# Fitting a minibinder to a lysine-rich surface of methionine–tRNA ligase

The surface covered by this binder had two adjoining parts: a loop bearing a serine, lysines and a leucine, and a short strand whose valine and leucine offered a nonpolar patch among more lysines. Both left backbone groups available for hydrogen bonding. They belonged to methionine–tRNA ligase, the enzyme that attaches methionine to its tRNA.

Target sequence: MANKEIIEISEFAKLDLRIGKIENAERIKGSKKLIKLDVDVGNEMRQMVAGIAEDYNPEDLIGELIPVLTNLKPVKLMGVESQGMILAVEVNGKPILLHPDREAPAGSRIR

Starting binder, a helical protein of 88 residues: SEEEEYREEFREDLKDAARDAKAYFEGGDEESLISFIQLFFTLTSLMPLEILVKLLREEMEKAFEGSEAAEPVEELLEKLIEIARANQ

Here is the predicted structure of the unmutated complex.
Amino acid sequence: MANKEIIEISEFAKLDLRIGKIENAERIKGSKKLIKLDVDVGNEMRQMVAGIAEDYNPEDLIGELIPVLTNLKPVKLMGVESQGMILAVEVNGKPILLHPDREAPAGSRIR
Amino acid sequence: SEEEEYREEFREDLKDAARDAKAYFEGGDEESLISFIQLFFTLTSLMPLEILVKLLREEMEKAFEGSEAAEPVEELLEKLIEIARANQ
């Protein structure tokens, strides 16, 4: 198992990590694995695509708070643009979502 | 099979990745290199790495058939695989 290099704090500071609130979620047509999320990141809404459809139902996601990386270059998956990335735990190839242990406003910074 | 499910679902994304790699290695399009790398790492979050590597190599072999760029592209892929394994 390869170890990652030690980084300086300035490299971490490049990441714009925030708490986002899922305002809408729907399965992507033709996909068994992808959910499209509309995420409130405090000053704007972001569309994000996440590979959580086999483990989560979209209706259960509405209103959930999740950690997001907001300054990632967009990518398209199955023709749908993703404007950031949610952070999750991976156990045996399956995602487990993360939530703050208490309420936090959408857009709150993660440091 | 699980592999066939991933192949079917992400077929167009895998082709896009191979096309981006080809545009870079044959045409020098640096924006395509950036796109290829980002799509590779995005896909590592959506399927097991060993499946991704196998499926991506299949598409890259088709895209680079007869090309002198096959060796440089494999060298890049090996570096990306090493980085991806460190993320597991």

All structures and outcomes here were computed, and none was tested experimentally.

The binder's first helix lay against the target loop from Ser31 to Leu34 and also reached Leu77 and Met78. Its second helix covered target Lys73, Val75 and Leu77, and its fourth met the target's N-terminus. Each trial mutated the binder, starting from the best design so far.

## Trial 1: Tyr6→Phe

Tyr6, in the first helix, rested against target Lys33. Removing its hydroxyl was predicted to be harmless but brought no gain, so tyrosine stayed. Phenylalanine kept the contact, suggesting that the hydroxyl added little.

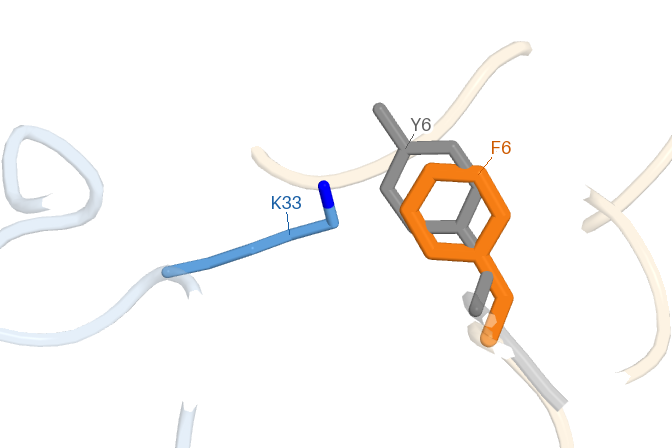
Tyr6→Phe beside target Lys33, with the old side chain gray, the new one orange and the target blue. Here and below, any dashes link polar atoms that lie close in one sampled model; a bond that most other predictions lack is treated as absent in the text.

## Trial 2: Leu43→Ile/Asn87→Lys

Leu43, in the second helix, grazed target Leu77, while Asn87, in the fourth, hydrogen-bonded to target Lys4. The pair was disfavored by the calculation and dropped. The binder could not be placed reliably. Repulsion between the new lysine and target Lys4 may have contributed, but neither mutation was tested alone.

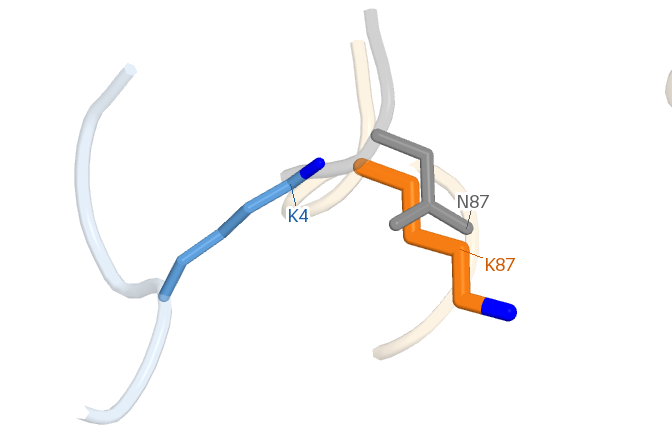
Asn87→Lys beside target Lys4.

## Trial 3: Tyr6→Ile

The ring lying against target Lys33 was exchanged for a smaller, branched side chain. This was predicted to be helpful, and the variant became the best design so far. Ile6 only brushed the lysine, so the contacts did not explain the gain.

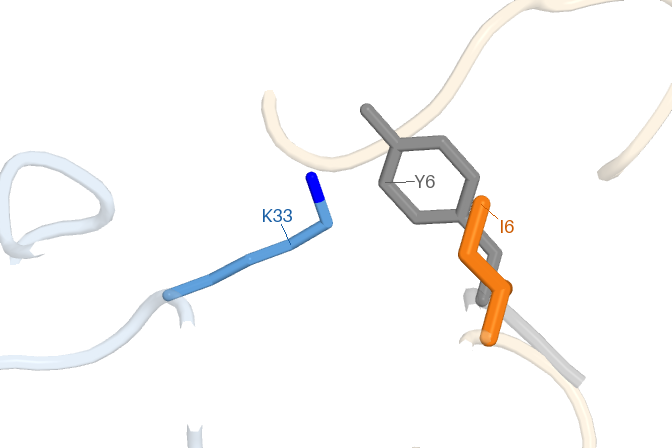
Tyr6→Ile beside target Lys33.

## Trial 4: Glu9→Asp/Leu39→Ile/Leu46→Gly/Ala86→Glu

Glu9, in the first helix, hydrogen-bonded to target Ser31 and the backbone of Lys32 and Lys33. In the second helix, Leu39 skimmed the target strand and Leu46 lay against target Leu34 and Leu77. Ala86, in the fourth, grazed target Ala2.

The combination was predicted to be severely damaging and was discarded. No dependable binding geometry emerged. Aspartate may have been too short to reach the loop, and glycine may have sacrificed both nonpolar contact and helix stability.

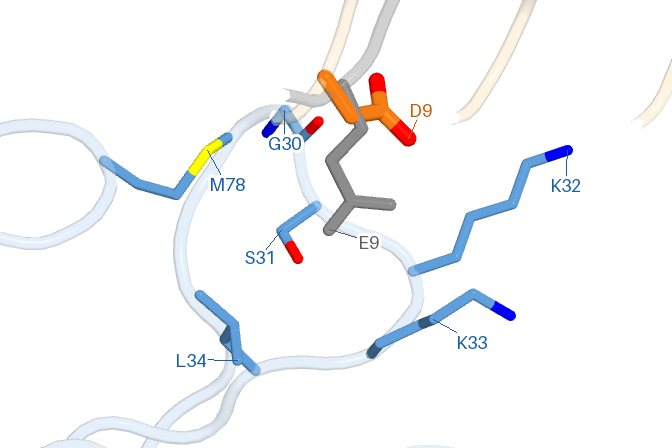
Glu9→Asp with target Gly30 to Leu34 and Met78.

## Trial 5: Glu9→His

Besides bonding to the target loop, Glu9 leaned on target Met78. Histidine was predicted to destabilize the complex greatly and was rejected. The binder's position became uncertain. A carboxylate can accept hydrogen bonds from a hydroxyl and backbone amides together while complementing nearby lysines, which a mostly neutral ring probably could not do.

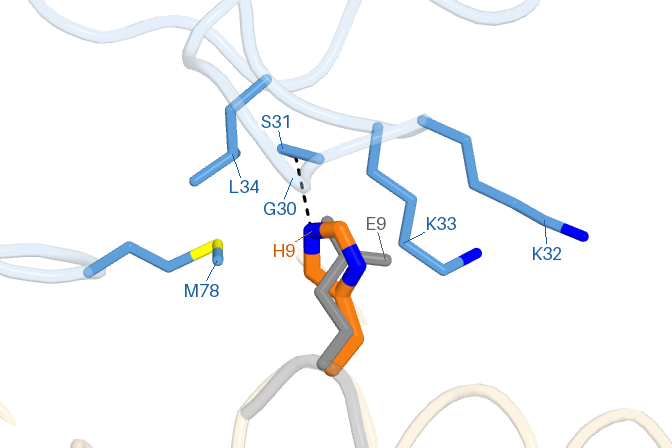
Glu9→His with target Gly30 to Leu34 and Met78.

## Trial 6: Ala86→Glu/Asn87→Ala

Near the binder's C-terminus, Ala86 lightly touched target Ala2 and Asn87 hydrogen-bonded to target Lys4. The mutations were predicted to be harmful and were not kept. Glu86 made fuller contact with target Ala2, but Ala87 merely grazed the lysine. The lost hydrogen bond may have outweighed the added packing.

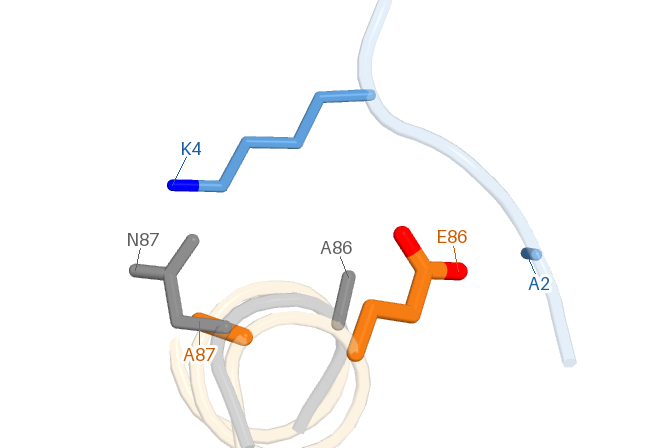
Ala86→Glu/Asn87→Ala beside target Ala2 and Lys4.

## Trial 7: Leu46→Lys/Asn87→Tyr

Leu46 sat against target Leu34 and Leu77, its backbone bonded to target Lys33, and Asn87 bonded to target Lys4. The calculation strongly disfavored this pair, which was dropped. No trustworthy arrangement was found. Putting a charge against the target's leucines was a plausible cost, though the tyrosine could have shared the blame.

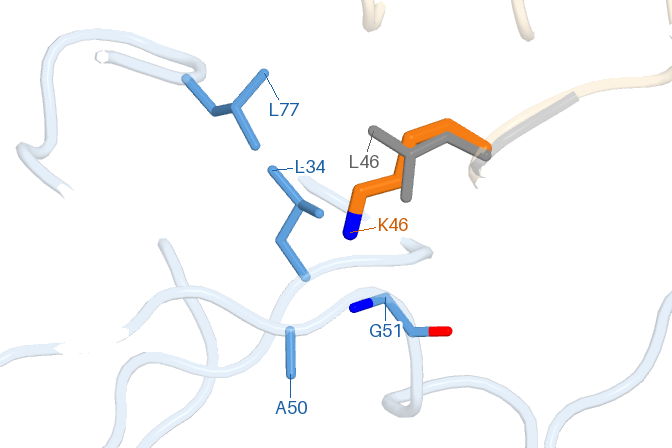
Leu46→Lys laid onto the earlier design's pose, with target Leu34, Ala50, Gly51 and Leu77.

## Trial 8: Ile6→Tyr/Glu31→Asp/Gln38→Asn/Glu68→Pro

Ile6 brushed target Lys33. In the second helix, Glu31 formed a salt bridge with target Lys73 and Gln38 bonded to that lysine's backbone. Glu68, in a loop, had no lasting target contact. The set was predicted to be very harmful and was abandoned.

Tyr6 regained its packing, but the shorter Asp31 and Asn38 lost the salt bridge and the hydrogen bond. Binder Glu5 also lost a salt bridge to target Lys32, and binder Glu9 traded packing on target Met78 for Lys33. The polar losses may have added up, but no single cause was isolated.

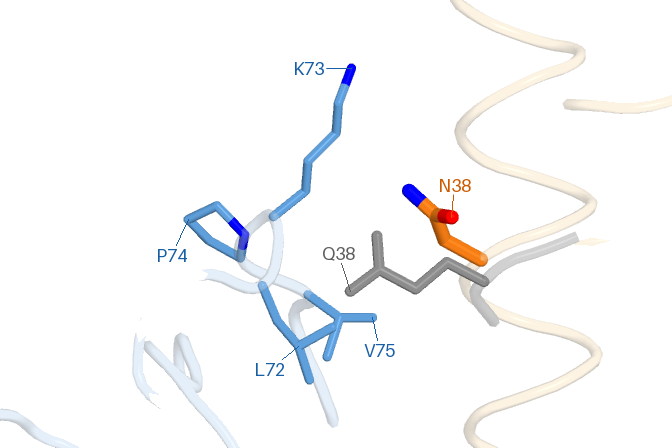
Gln38→Asn with target Leu72 to Val75.

## Trial 9: Glu5→Ser/Asp13→His/Ile34→Tyr/Leu46→Lys

In the first helix, Glu5 paired with target Lys32 and Asp13 bonded to the backbone of target Met78. In the second, Ile34 touched target Lys73 and Leu46 met the target's leucines. These mutations were predicted to destabilize the complex severely and were discarded. New contacts could not be assigned reliably. Lys46 was again a suspect, as was removing acidic groups near a basic surface.

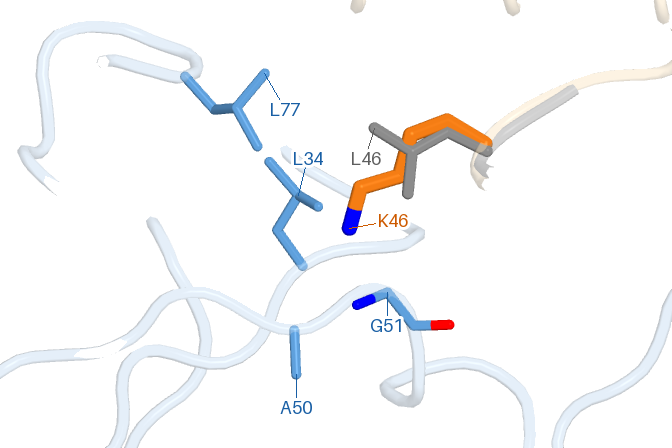
Leu46→Lys superimposed on the earlier design's pose, with target Leu34, Ala50, Gly51 and Leu77.

## Trial 10: Glu74→Leu

Glu74, in the fourth helix, had no persistent contact with the target. Leucine was predicted to be tolerated, without benefit, and was not adopted. It made no steady contact either, which probably explained the indifference.

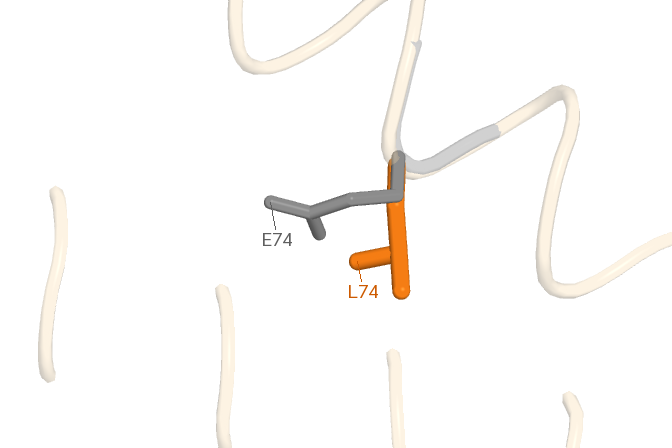
Glu74→Leu, with no target residue near enough to draw.

## Trial 11: Glu5→Ala/Glu9→Asp/Phe10→Pro/Ala86→Glu

Glu5 and Glu9 made polar contacts with the target loop, Phe10 lay against its Lys33 and Leu34, and Ala86 grazed target Ala2. The variant was heavily disfavored by the calculation and set aside. Its placement was unresolved. Proline may have distorted the first helix just where the shortened Asp9 needed to reach the loop.

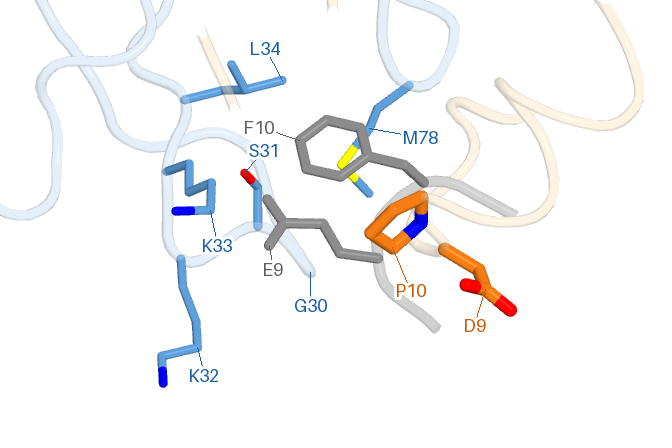
Glu9→Asp/Phe10→Pro laid onto the earlier design's pose, with target Gly30 to Leu34 and Met78.

## Trial 12: Ile34→Ala/Ile37→Lys

In the second helix, Ile34 rested on target Lys73, while Ile37 had no regular target partner. The pair was predicted to be advantageous and joined Ile6 in the best design so far. Ala34 still touched the lysine, and Lys37 made no steady contact. Less exposed nonpolar surface may have helped, but the contacts offered no explanation.

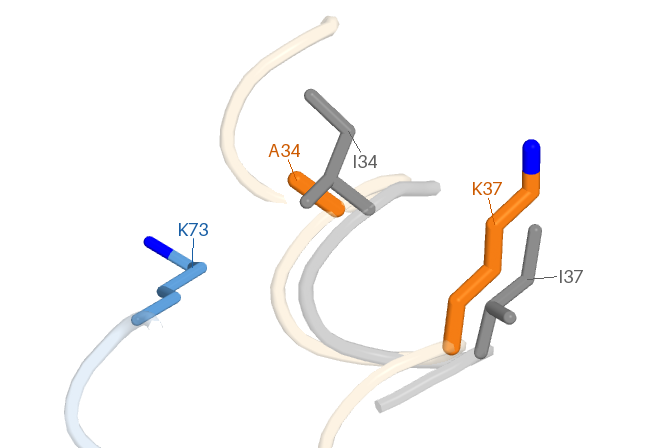
Ile34→Ala/Ile37→Lys with target Lys73.

## Trial 13: Ala70→Gly

Ala70 lay in the fourth helix, without sustained target contact. Glycine was predicted to be harmless but no better, so alanine remained. The new residue also stayed out of the interface, the likely reason that little changed.

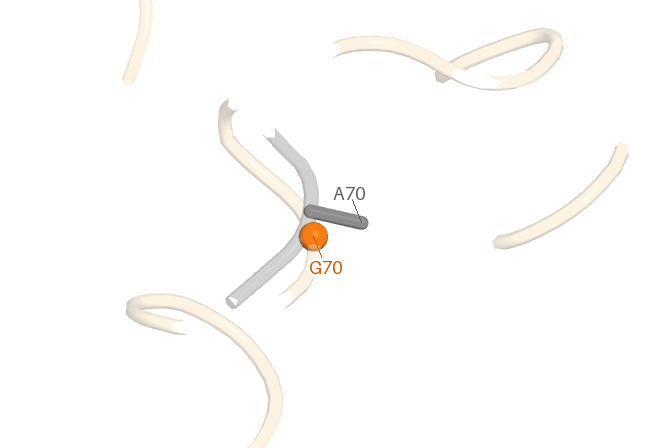
Ala70→Gly, with no target residue close enough to show.

## Trial 14: Glu9→Met

Glu9 still bonded to target Ser31 and the adjoining backbone. Methionine, similarly long but nonpolar, was predicted to be highly damaging and was rejected. It lay against target Ser31, Lys33 and Met78, and binder Phe10 gained contact with target Met78, but the hydrogen bonds were gone. Packing apparently could not replace the carboxylate.

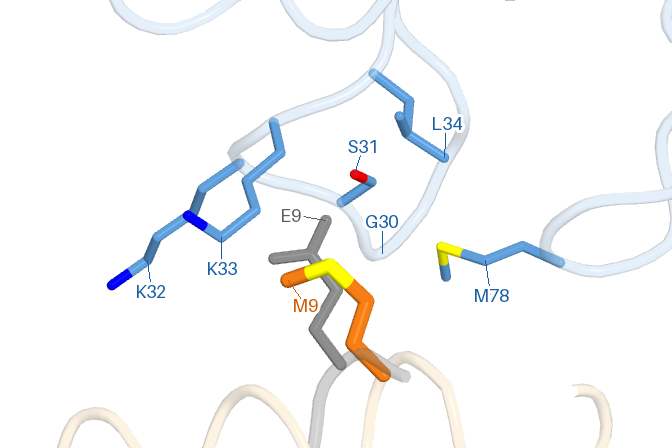
Glu9→Met with target Gly30 to Leu34 and Met78.

## Trial 15: Ile6→Tyr/Glu31→Asp

Ile6 skimmed target Lys33, and Glu31 formed its salt bridge with target Lys73. The pair was predicted to destabilize the complex and was dropped. Tyr6 settled against its lysine, whereas Asp31 scarcely reached its own. Either losing the bridge or undoing the earlier gain at position 6 could have been responsible.

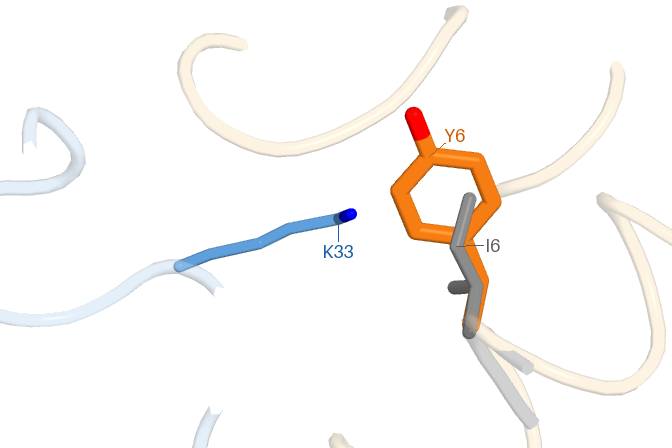
Ile6→Tyr beside target Lys33.

## Trial 16: Leu39→Arg

Leu39 now rested on Val75 in the target strand. Arginine was disfavored by the calculation, and leucine stayed. Arg39 kept that contact and added a hydrogen bond to the backbone of target Lys76. The bond perhaps failed to repay the cost of bringing positive charge to a lysine-rich surface.

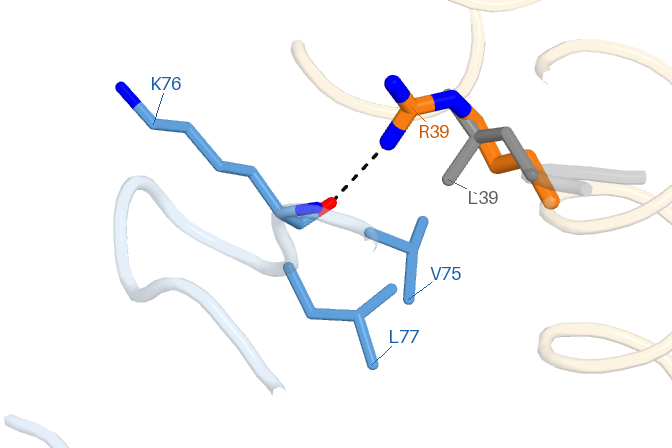
Leu39→Arg with target Val75, Lys76 and Leu77.

## Trial 17: Glu9→Arg/Glu31→Ala/Thr42→Ile/Ala86→Met

Glu9 held the target loop, Glu31 paired with target Lys73, Thr42 in the second helix touched target Leu77, and Ala86 grazed target Ala2 and Lys4. The set was predicted to be very harmful and was discarded. No credible binding mode remained. Given the single mutations at position 9, reversing its charge was the likeliest cause, though unproven.

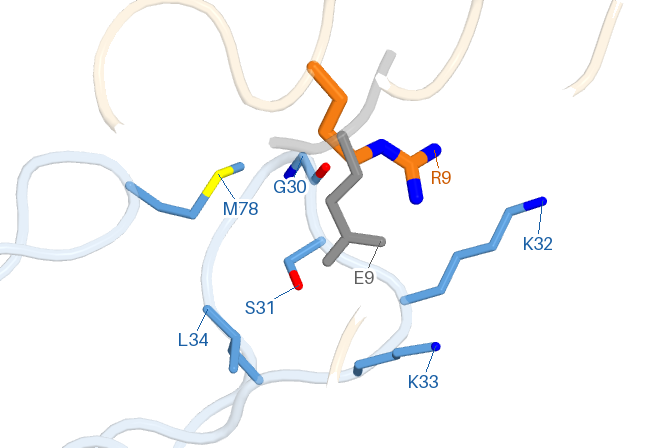
Glu9→Arg with target Gly30 to Leu34 and Met78.

## Trial 18: Glu5→Gln/Phe10→His/Ala34→Pro/Leu43→Phe

Glu5 and Leu43 lightly touched target Lys32 and Leu77, respectively. Phe10 lay on target Lys33 and Leu34, and Ala34 on target Lys73. The calculation strongly disfavored the combination, and it was not kept.

Gln5 gained a hydrogen bond to target Lys32, but His10 only grazed target Leu34 and Met78, Pro34 lost contact, and Phe43 remained marginal. The unchanged binder Glu9 lost its bonds to the loop backbone, suggesting that the mutations had disturbed its alignment.

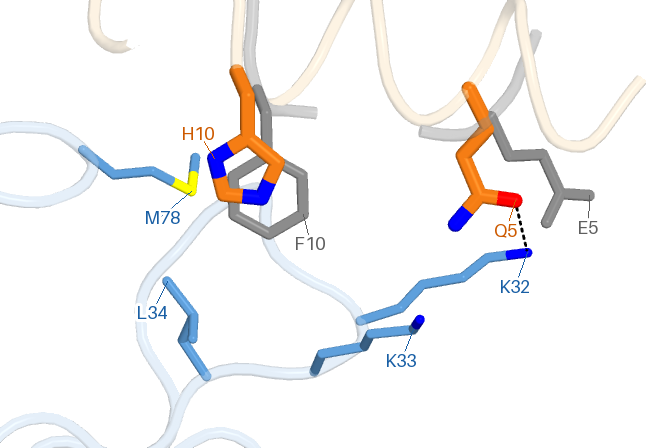
Phe10→His/Glu5→Gln with target Lys32, Lys33, Leu34 and Met78.

## Trial 19: Ile6→Tyr/Gln38→Asn/Ser45→Leu/Glu65→Arg

Ile6 brushed target Lys33, while Gln38 bonded to the backbone of target Lys73 and touched Val75. Ser45, in the second helix, and Glu65, in a loop, had no steady target partners. The mutations were predicted to stabilize the complex and were all retained.

Leu45 reached target Met85, Tyr6 rested on target Lys33, and Asn38 bonded to the backbone of target Pro74. Arg65 stayed out of the interface. Binder Thr42 gained contact with target Val75, and binder Glu5 paired with target Lys33 while approaching the like-charged target Glu54. The binder lost its Glu31 salt bridge, along with the packing of Glu9 on target Met78 and of Phe10 on target Lys33.

The new nonpolar contact at position 45 was a plausible source of the gain, since Tyr6 and Asn38 had earlier appeared in disfavored combinations, but it was never tested alone.

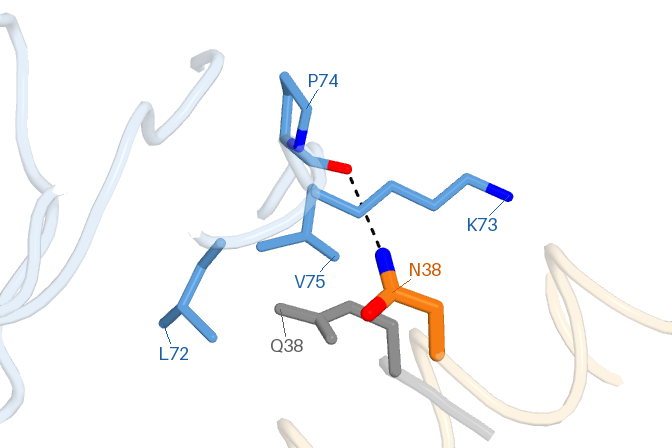
Gln38→Asn with target Leu72, Lys73, Pro74 and Val75.

## What the target wants from a binder

The best design overall carried Ile34→Ala/Ile37→Lys/Gln38→Asn/Ser45→Leu/Glu65→Arg, with position 6 back at tyrosine. The calculation favored it strongly over the start, and its interface was predicted with confidence.

Final sequence: SEEEEYREEFREDLKDAARDAKAYFEGGDEESLASFKNLFFTLTLLMPLEILVKLLREEMEKAFRGSEAAEPVEELLEKLIEIARANQ

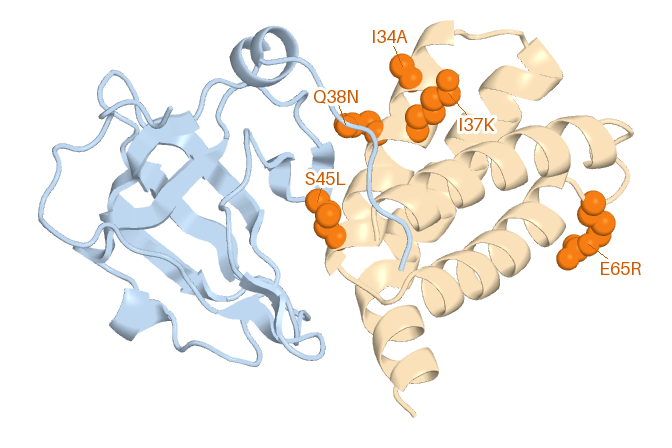
The final complex, with the target pale blue, the binder pale orange and side chains that differ from the start as orange spheres.

The predictions most clearly favored glutamate at binder position 9, hydrogen-bonded to target Ser31 and the backbone of Lys32 and Lys33. Binder Asp13 and Asn38 added polar bonds to the target backbone at either end of the strand, and Asn87 reached target Lys4. The favored design also covered the target's nonpolar side chains, with binder Phe10 on Leu34, Thr42 on Val75 and Leu77, Leu46 on Leu77, and Leu45 on Met85. Apart from Glu9, these positions were mutated only in combinations, so their individual needs were less certain. Position 6 accepted aromatic or branched side chains.

The predictions argued against replacing Glu9 or putting arginine at position 39 and, more tentatively, against lysine or glycine at 46 and proline in the contacting helices. Overall they favored an acidic first helix facing the lysine-rich loop, beside uncharged, largely nonpolar side chains over the target's leucines, valine and Met85.